Designing a minibinder against a DUF2501 domain-containing protein

The target is a DUF2501 domain-containing protein, possibly just one domain of it. Its binding site combines helices rich in alanine, methionine and glutamine with short strands joined by a loop.

Target sequence: MRNLVRVSLTGLFLGANLATAFAQATPEQMEMAYNAARNQLGVLQYCQEKGYTDGGAIDIQTKMIALIPAPADTSKADAAEATGKQGKVSAMGMEQDIATSAKAQNISEEKLCQTMADAVKQAGAQLPQ

The starting binder, 85 residues long: MNSIIKIIIKQMYTAILIILYSLLDDDDDDDDDDDDDEKIRRKLLKKMDPPARRFFEAFFSTPEGKEFWRRLMREYRRRKKKLKQ

The two are predicted to dock like this:
């Protein structure tokens, strides 16, 4: 009799120790991520076109986008990439020019572009093959 | 949790950092503001659209989210300290 009670309490307690509290992404949140990633691809293209960076970060960003399920309608993502090509970060309902952010940090656009590209390259090195 | 969520977080890190420097510069004129990391987080969350706000509110309540925010604020304050020399 005690063994059945102990097993029930132990099973309930162990079941409650699942890893915890992290919310699952909704389809809307997945589209948010896809559009933000497409915007960042556009910004990296802006940086390369200006001559601030090479194309290595663009290749890595393209691979990272392929890991995010695309929304059925990609017209917002196409617009987000075009916005990025104009040197504008657009994500999470917020928007900021690279030039404005570089000025606020008292660095050149070139340095900010290189920092962003380096961050993408470092993230790509951590992706599974 | 899964590889897609990790990708989302990595993409948002760069965007958040770029936006923070422009969003928070107006508050830096208030030298008696204690620059509470939680106050800055709340300002950022208020500017997010609802899907992003819901995602990051949940993320910041996890140990991974708390570490993410701590590292981001450390980098933000370190760069800001360089600006003031």
């Amino acid at each position: 009799m005690r063994n059945l009670v102990r097993v029930s309490l132990t099973g309930l307690f162990l079941g409650a120790n699942l890893a915890t509290a992290f919310a699952q992404a909704t389809p809307e949140q997945m589209e948010m991520a896809y559009n933000a990633a497409r915007n960042q691809l556009g910004v990296l293209q802006y940086c390369q076109e200006k001559g601030y960076t090479d194309g290595g970060a663009i290749d890595i960003q393209t691979k990272m986008i392929a890991l995010i399920p695309a929304p059925a309608d990609t017209s917002k993502a196409d617009a987000a990439e075009a916005t990025g090509k104009q040197g504008k970060v657009s994500a999470m309902g917020m928007e900021q020019d690279i030039a404005t952010s570089a000025k606020a940090q008292n660095i050149s656009e070139e340095k900010l572009c290189q920092t962003m590209a380096d961050a993408v390259k470092q993230a790509g090195a951590q992706l599974p093959q | 949790m899964n590889s897609i969520i990790k990708i989302i977080i990595k993409q948002m890190y760069t965007a958040i950092l770029i936006i923070l420097y422009s969003l928070l510069d107006d508050d830096d004129d208030d030298d008696d503001d204690d620059d509470d990391d939680e106050k800055i987080r709340r300002k950022l969350l208020k500017k997010m659209d609802p899907p992003a706000r819901r995602f990051f509110e949940a993320f910041f309540s996890t140990p991974e989210g708390k570490e993410f925010w701590r590292r981001l604020m450390r980098e933000y304050r370190r760069r800001k300290k360089k600006l003031k020399q």

The binder meets the site mainly through helix 1, with help from helices 3, 4 and 5 and connecting loops. All structures and outcomes here are model predictions, and experiments might tell a different story. Each variant is made from the current lead, the best design so far, and compared with it.

In helix 1, I7 grazes the target's M64 and M12 rests on its A36. What happens with the mutations I7S and M12E?

Result: The variant ranks worse and is dropped. The binder shifts, with S7 only brushing target L127 and E12 skimming A36, A37 and Q40. Polar side chains may suit this largely nonpolar patch poorly, though either mutation could be responsible.

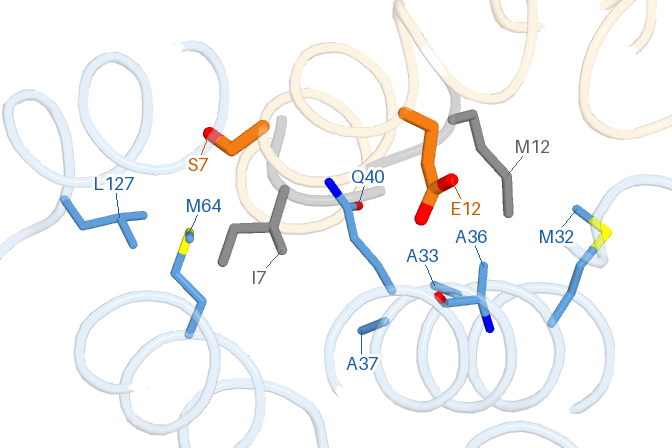
I7S and M12E near target A36, A37, Q40, M64 and L127, with old side chains gray, new ones orange and target residues blue. Dashes in these pictures mark polar contacts in a single prediction; the text follows the consensus of the predictions, so the two can differ.

Binder R79, in helix 5, hydrogen-bonds to target Q105. What if R79L is paired with M12V, again opposite target A36?

Result: Computed binding goes down, so the starting design stays. V12 meets target F22 in a shifted pose, L79 has no steady partner, and binder S22 loses its hydrogen bond to target Q96. The lost bonds may contribute.

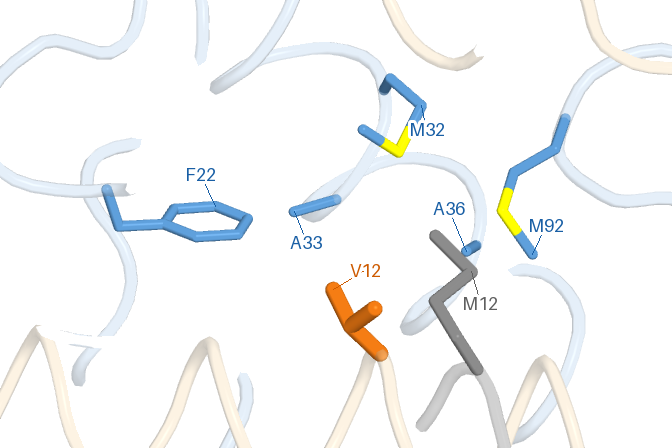
M12V beside target F22, A36 and M92.

Further along helix 1, I19 lies against the target's M92 and M94. How does I19F fare?

Result: The predicted effect is positive, and this becomes the current lead. F19 keeps both methionines and adds target V89, A91, E95 and Q96. The broad ring probably covers the strands better, outweighing contacts lost elsewhere.

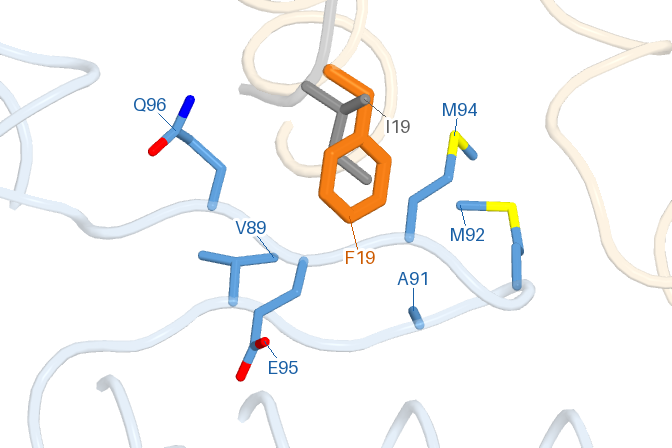
I19F with target V89, A91, M92, M94, E95 and Q96.

F19 now spans those strands, while L44 in helix 3 touches target M94. What do F19A and L44W do together?

Result: There is a large predicted loss, and neither is kept. The binder can no longer be placed reliably, so no new contacts can be read. Removing the ring is a plausible cause, but the bulky tryptophan could also interfere.

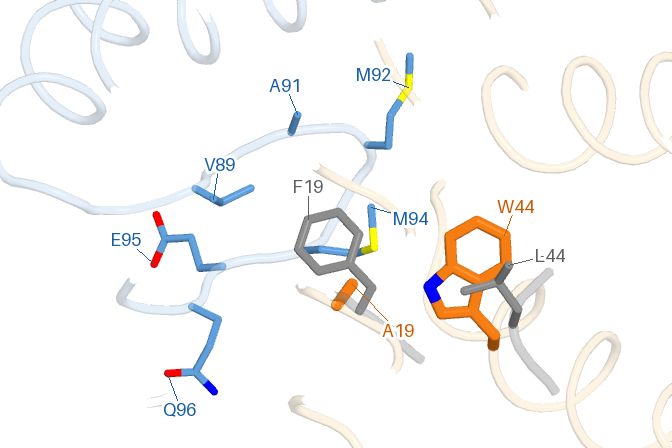
F19A and L44W by the target's V89, M92, M94 and Q96.

The binder's loop residue D49 bonds backbone to backbone with target M92 and also touches and hydrogen-bonds to G93. F56, in helix 4, leans on the same methionine. What follows from D49S and F56M?

Result: Computed binding goes up, and both carry forward. S49 keeps only the backbone bond, and M56 still touches target M92. Elsewhere, binder Q11 gains a backbone hydrogen bond to target Q40. The benefit may come from helix 1 settling differently, and neither mutation can claim it alone.

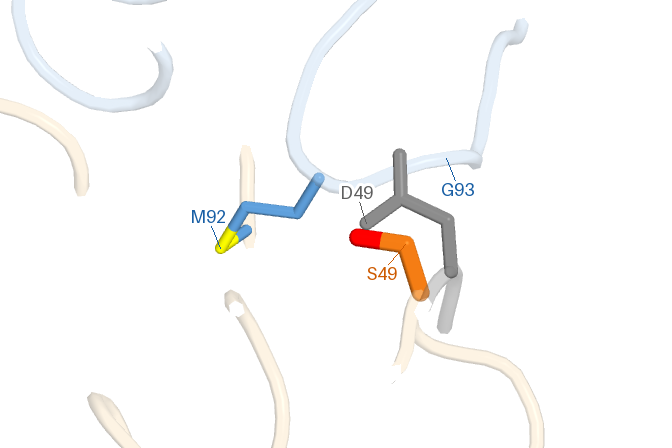
D49S next to target M92 and G93.

S3 in helix 1 has no steady partner, and F55 in helix 4 covers target Q29 and M32. How about S3K with F55V?

Result: The pair ranks better and joins the current lead. K3 remains unengaged and V55 keeps the same partners. Binder I8 gains target M64 while other helix 1 contacts disappear, so the contacts give no clear explanation.

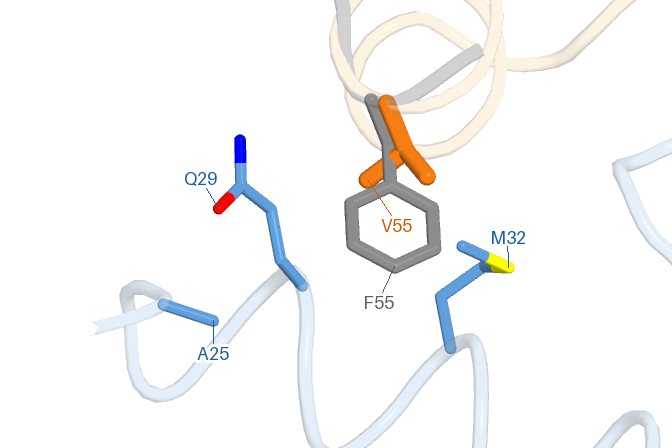
F55V near target A25, Q29 and M32.

Near the binder's tip, N2 brushes target A23, Q24 and A25. In helix 1, Q11 hydrogen-bonds to target Q40 and touches M64 and V120. Where do N2P and Q11S take us?

Result: They bring a predicted gain, and both stay. P2 settles against target Q24, and S11 preserves the glutamine's interactions. Proline may steady the tip, or serine may fit more easily, but the two effects are not separated.

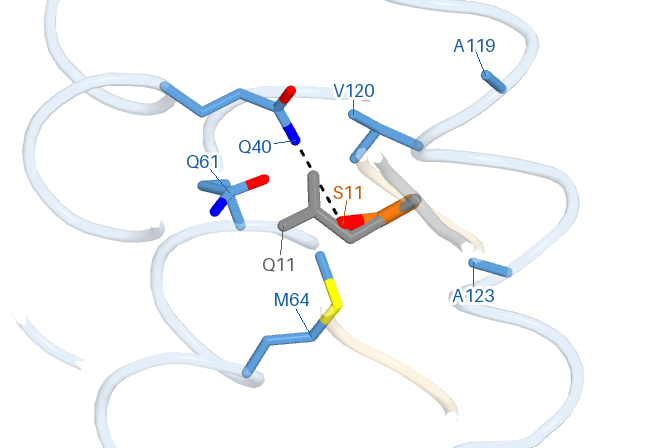
Q11S among target Q40, M64 and V120.

T14 in helix 1 touches target T115 and M116 and hydrogen-bonds to the former's backbone, while K46 in helix 3 has no lasting contact. What comes of T14P and K46A?

Result: Computed binding is about the same, and the current lead stands. P14 touches target T115, M116 and A119 without the bond, and A46 stays free. Proline usually strains a helix, so the added contact may be compensating.

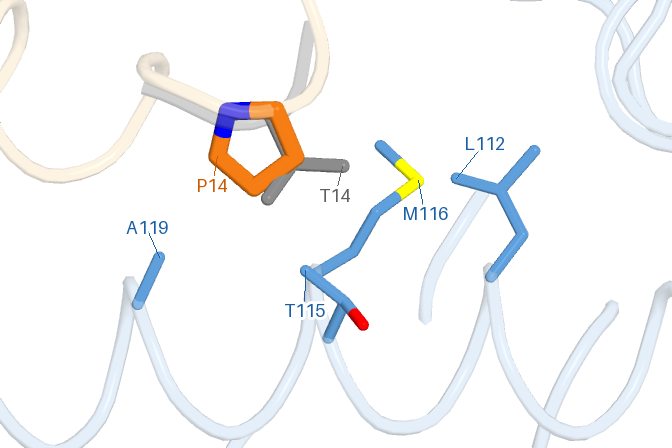
T14P facing target T115, M116 and A119.

Binder P2 sits on target Q24, and I18 in helix 1 meets target Q96, S101 and L112. What should we expect from P2V and I18M?

Result: The ranking hardly moves, and neither is adopted. V2 turns to target F22 and A23, while M18 adds target V89 and I98. Touching more residues need not mean a better fit.

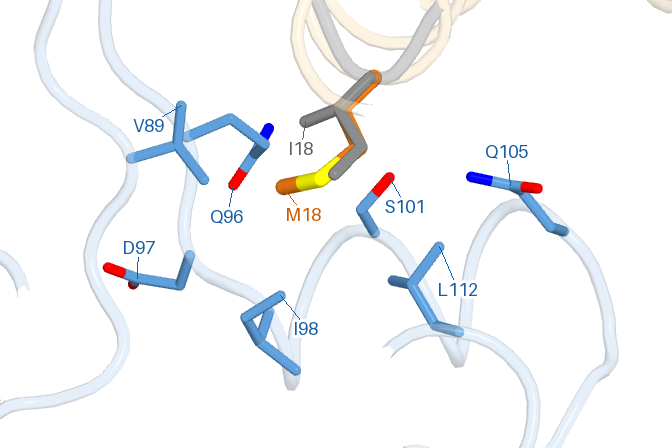
I18M with target V89, Q96, I98, S101 and L112.

I8 in helix 1 lies against target M64 and I68, and R54 in helix 4 just reaches target Q29. What is the effect of I8E and R54Q?

Result: The predicted effect is neutral, so both are set aside. E8 touches target A33, A37 and M64 and bonds to the A37 backbone, while Q54 hydrogen-bonds to target Q29. These bonds may offset the cost of a charge in nonpolar surroundings.

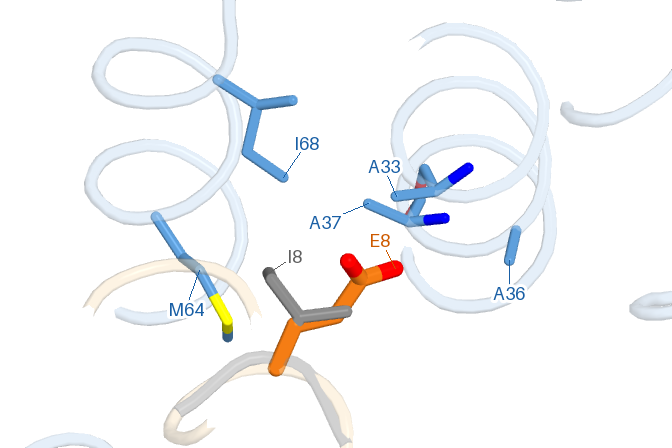
I8E near target A33, A37, M64 and I68.

A52 in helix 4 nestles against target M32 and M92, and binder R79 bonds to the backbone of target Q105. How do A52D and R79V turn out?

Result: Computed binding goes down sharply, and the variant is discarded. The pose shifts, D52 adds a bond to the target's G93 backbone, and V79 merely grazes target T115. Burying a charge between methionines is probably costly, though losing the arginine may matter too.

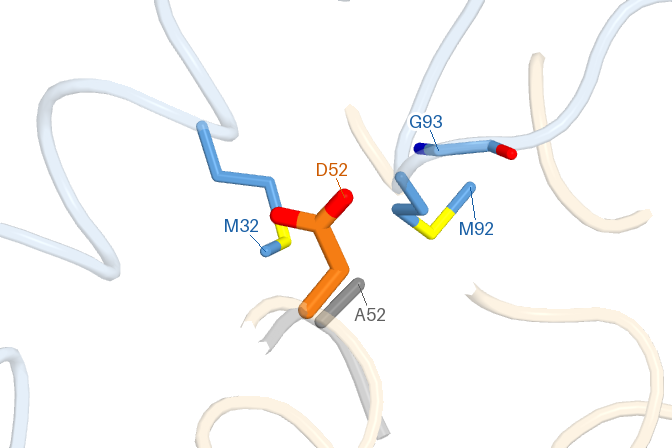
A52D with target M32, M92 and G93, the old binder laid onto the new pose.

In helix 1, I7 now contacts target M64, A123, Q126 and L127, and S22 touches and hydrogen-bonds to target Q96. What about I7V with S22D?

Result: The variant ranks about level and is not kept. V7 holds every partner except target Q126, and D22 retains the hydrogen bond, which likely preserves what matters.

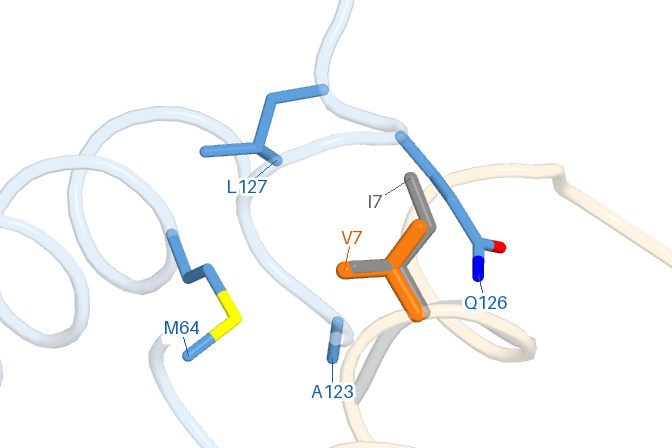
I7V against target M64, A123, Q126 and L127.

K82 in helix 5 makes no steady contact with the target. What does K82R do?

Result: Computed binding is essentially unchanged, and lysine stays. Arginine finds no partner either, and keeping the charge presumably disturbs little.

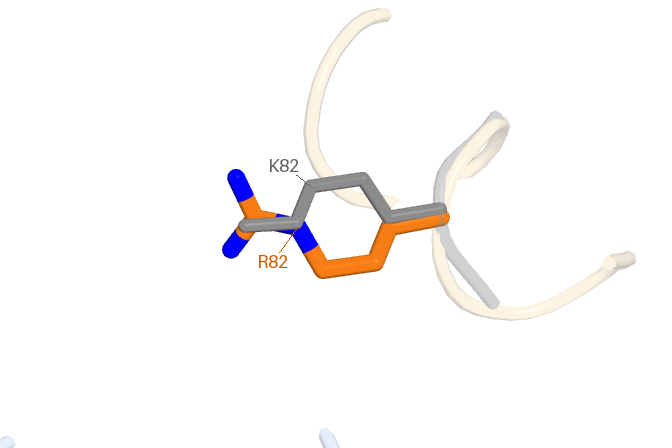
K82R, with no target residue close enough to draw.

Return to binder I8, resting on target M64 and I68. How does I8V compare?

Result: There is no clear predicted gain or loss, so isoleucine remains. Valine reaches both partners, suggesting that the extra carbon is dispensable.

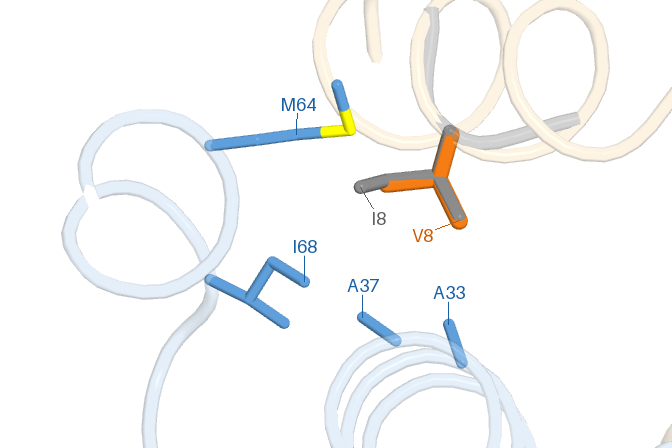
I8V beside target M64 and I68.

Binder I7 and I8 share target M64, with I7 also reaching toward target L127 and I8 toward I68. What happens with I7M and I8L?

Result: The ranking is much the same, and the current lead is retained. M7 keeps target M64 and L127, L8 moves to target A33 and A37, and binder K10 loses its bond to target Q126. This patch seems to accept several nonpolar shapes.

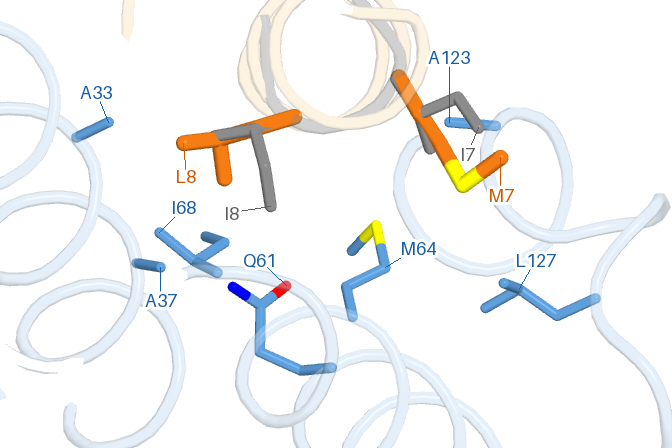
I7M and I8L among target A33, A37, M64, I68 and L127.

In helix 4, P51 touches target E28 and Q29, and M56 touches target M92. What if P51E accompanies M56F, which restores the original phenylalanine?

Result: Computed binding stays about level, and neither is taken up. E51 meets target E28 and M32, F56 keeps target M92, and binder F19 regains it. This hints that position 56 accepts either side chain, although P51E could mask a difference.

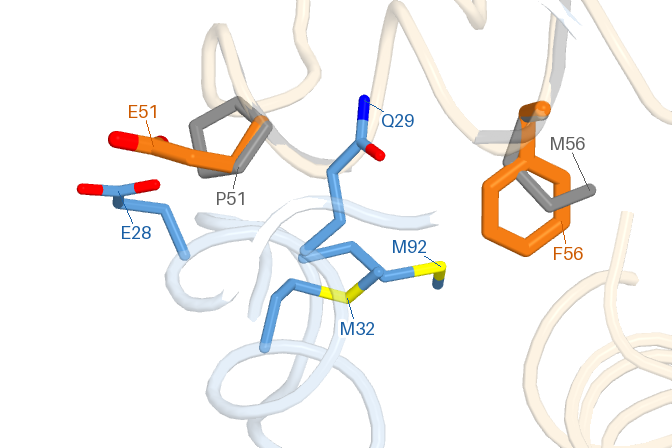
P51E and M56F near target E28, Q29, M32 and M92.

The best design overall carries N2P, S3K, Q11S, I19F, D49S, F55V and F56M. It ranks far better than the start, and its interface is predicted with confidence.

Final sequence: MPKIIKIIIKSMYTAILIFLYSLLDDDDDDDDDDDDDEKIRRKLLKKMSPPARRVMEAFFSTPEGKEFWRRLMREYRRRKKKLKQ

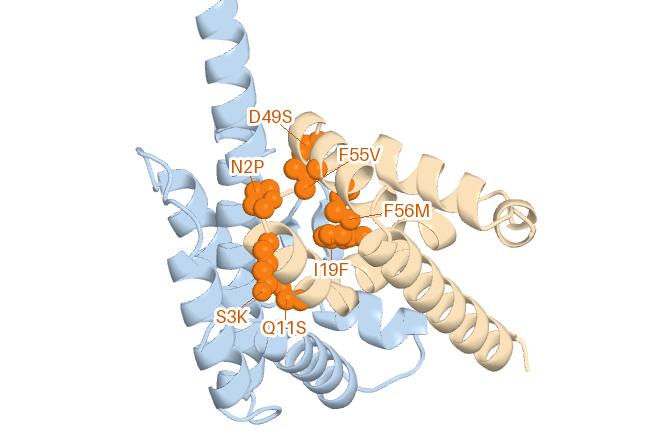
The whole final complex, with the target pale blue, the binder pale orange and side chains that differ from the start as orange spheres.

So what does this target want? The predictions favor a largely nonpolar face on binder helix 1. Phenylalanine at 19, over the target's V89, A91, M94 and E95, is the only gain traced to a single mutation. Binder positions 7 and 8 accept various nonpolar side chains near target M64, and 18 takes isoleucine or methionine. Hydrogen bonds accompany this face, from binder S11 to target Q40 and from binder S22 to target Q96.

Around the target's M92, the favored design offers a backbone bond from position 49, a small alanine at 52 and a nonpolar side chain at 56, while its R79 reaches target Q105. The predictions argue against shrinking 19 while enlarging 44, putting an acid at 52, or replacing M12 or R79, though each of these warnings rests on paired mutations.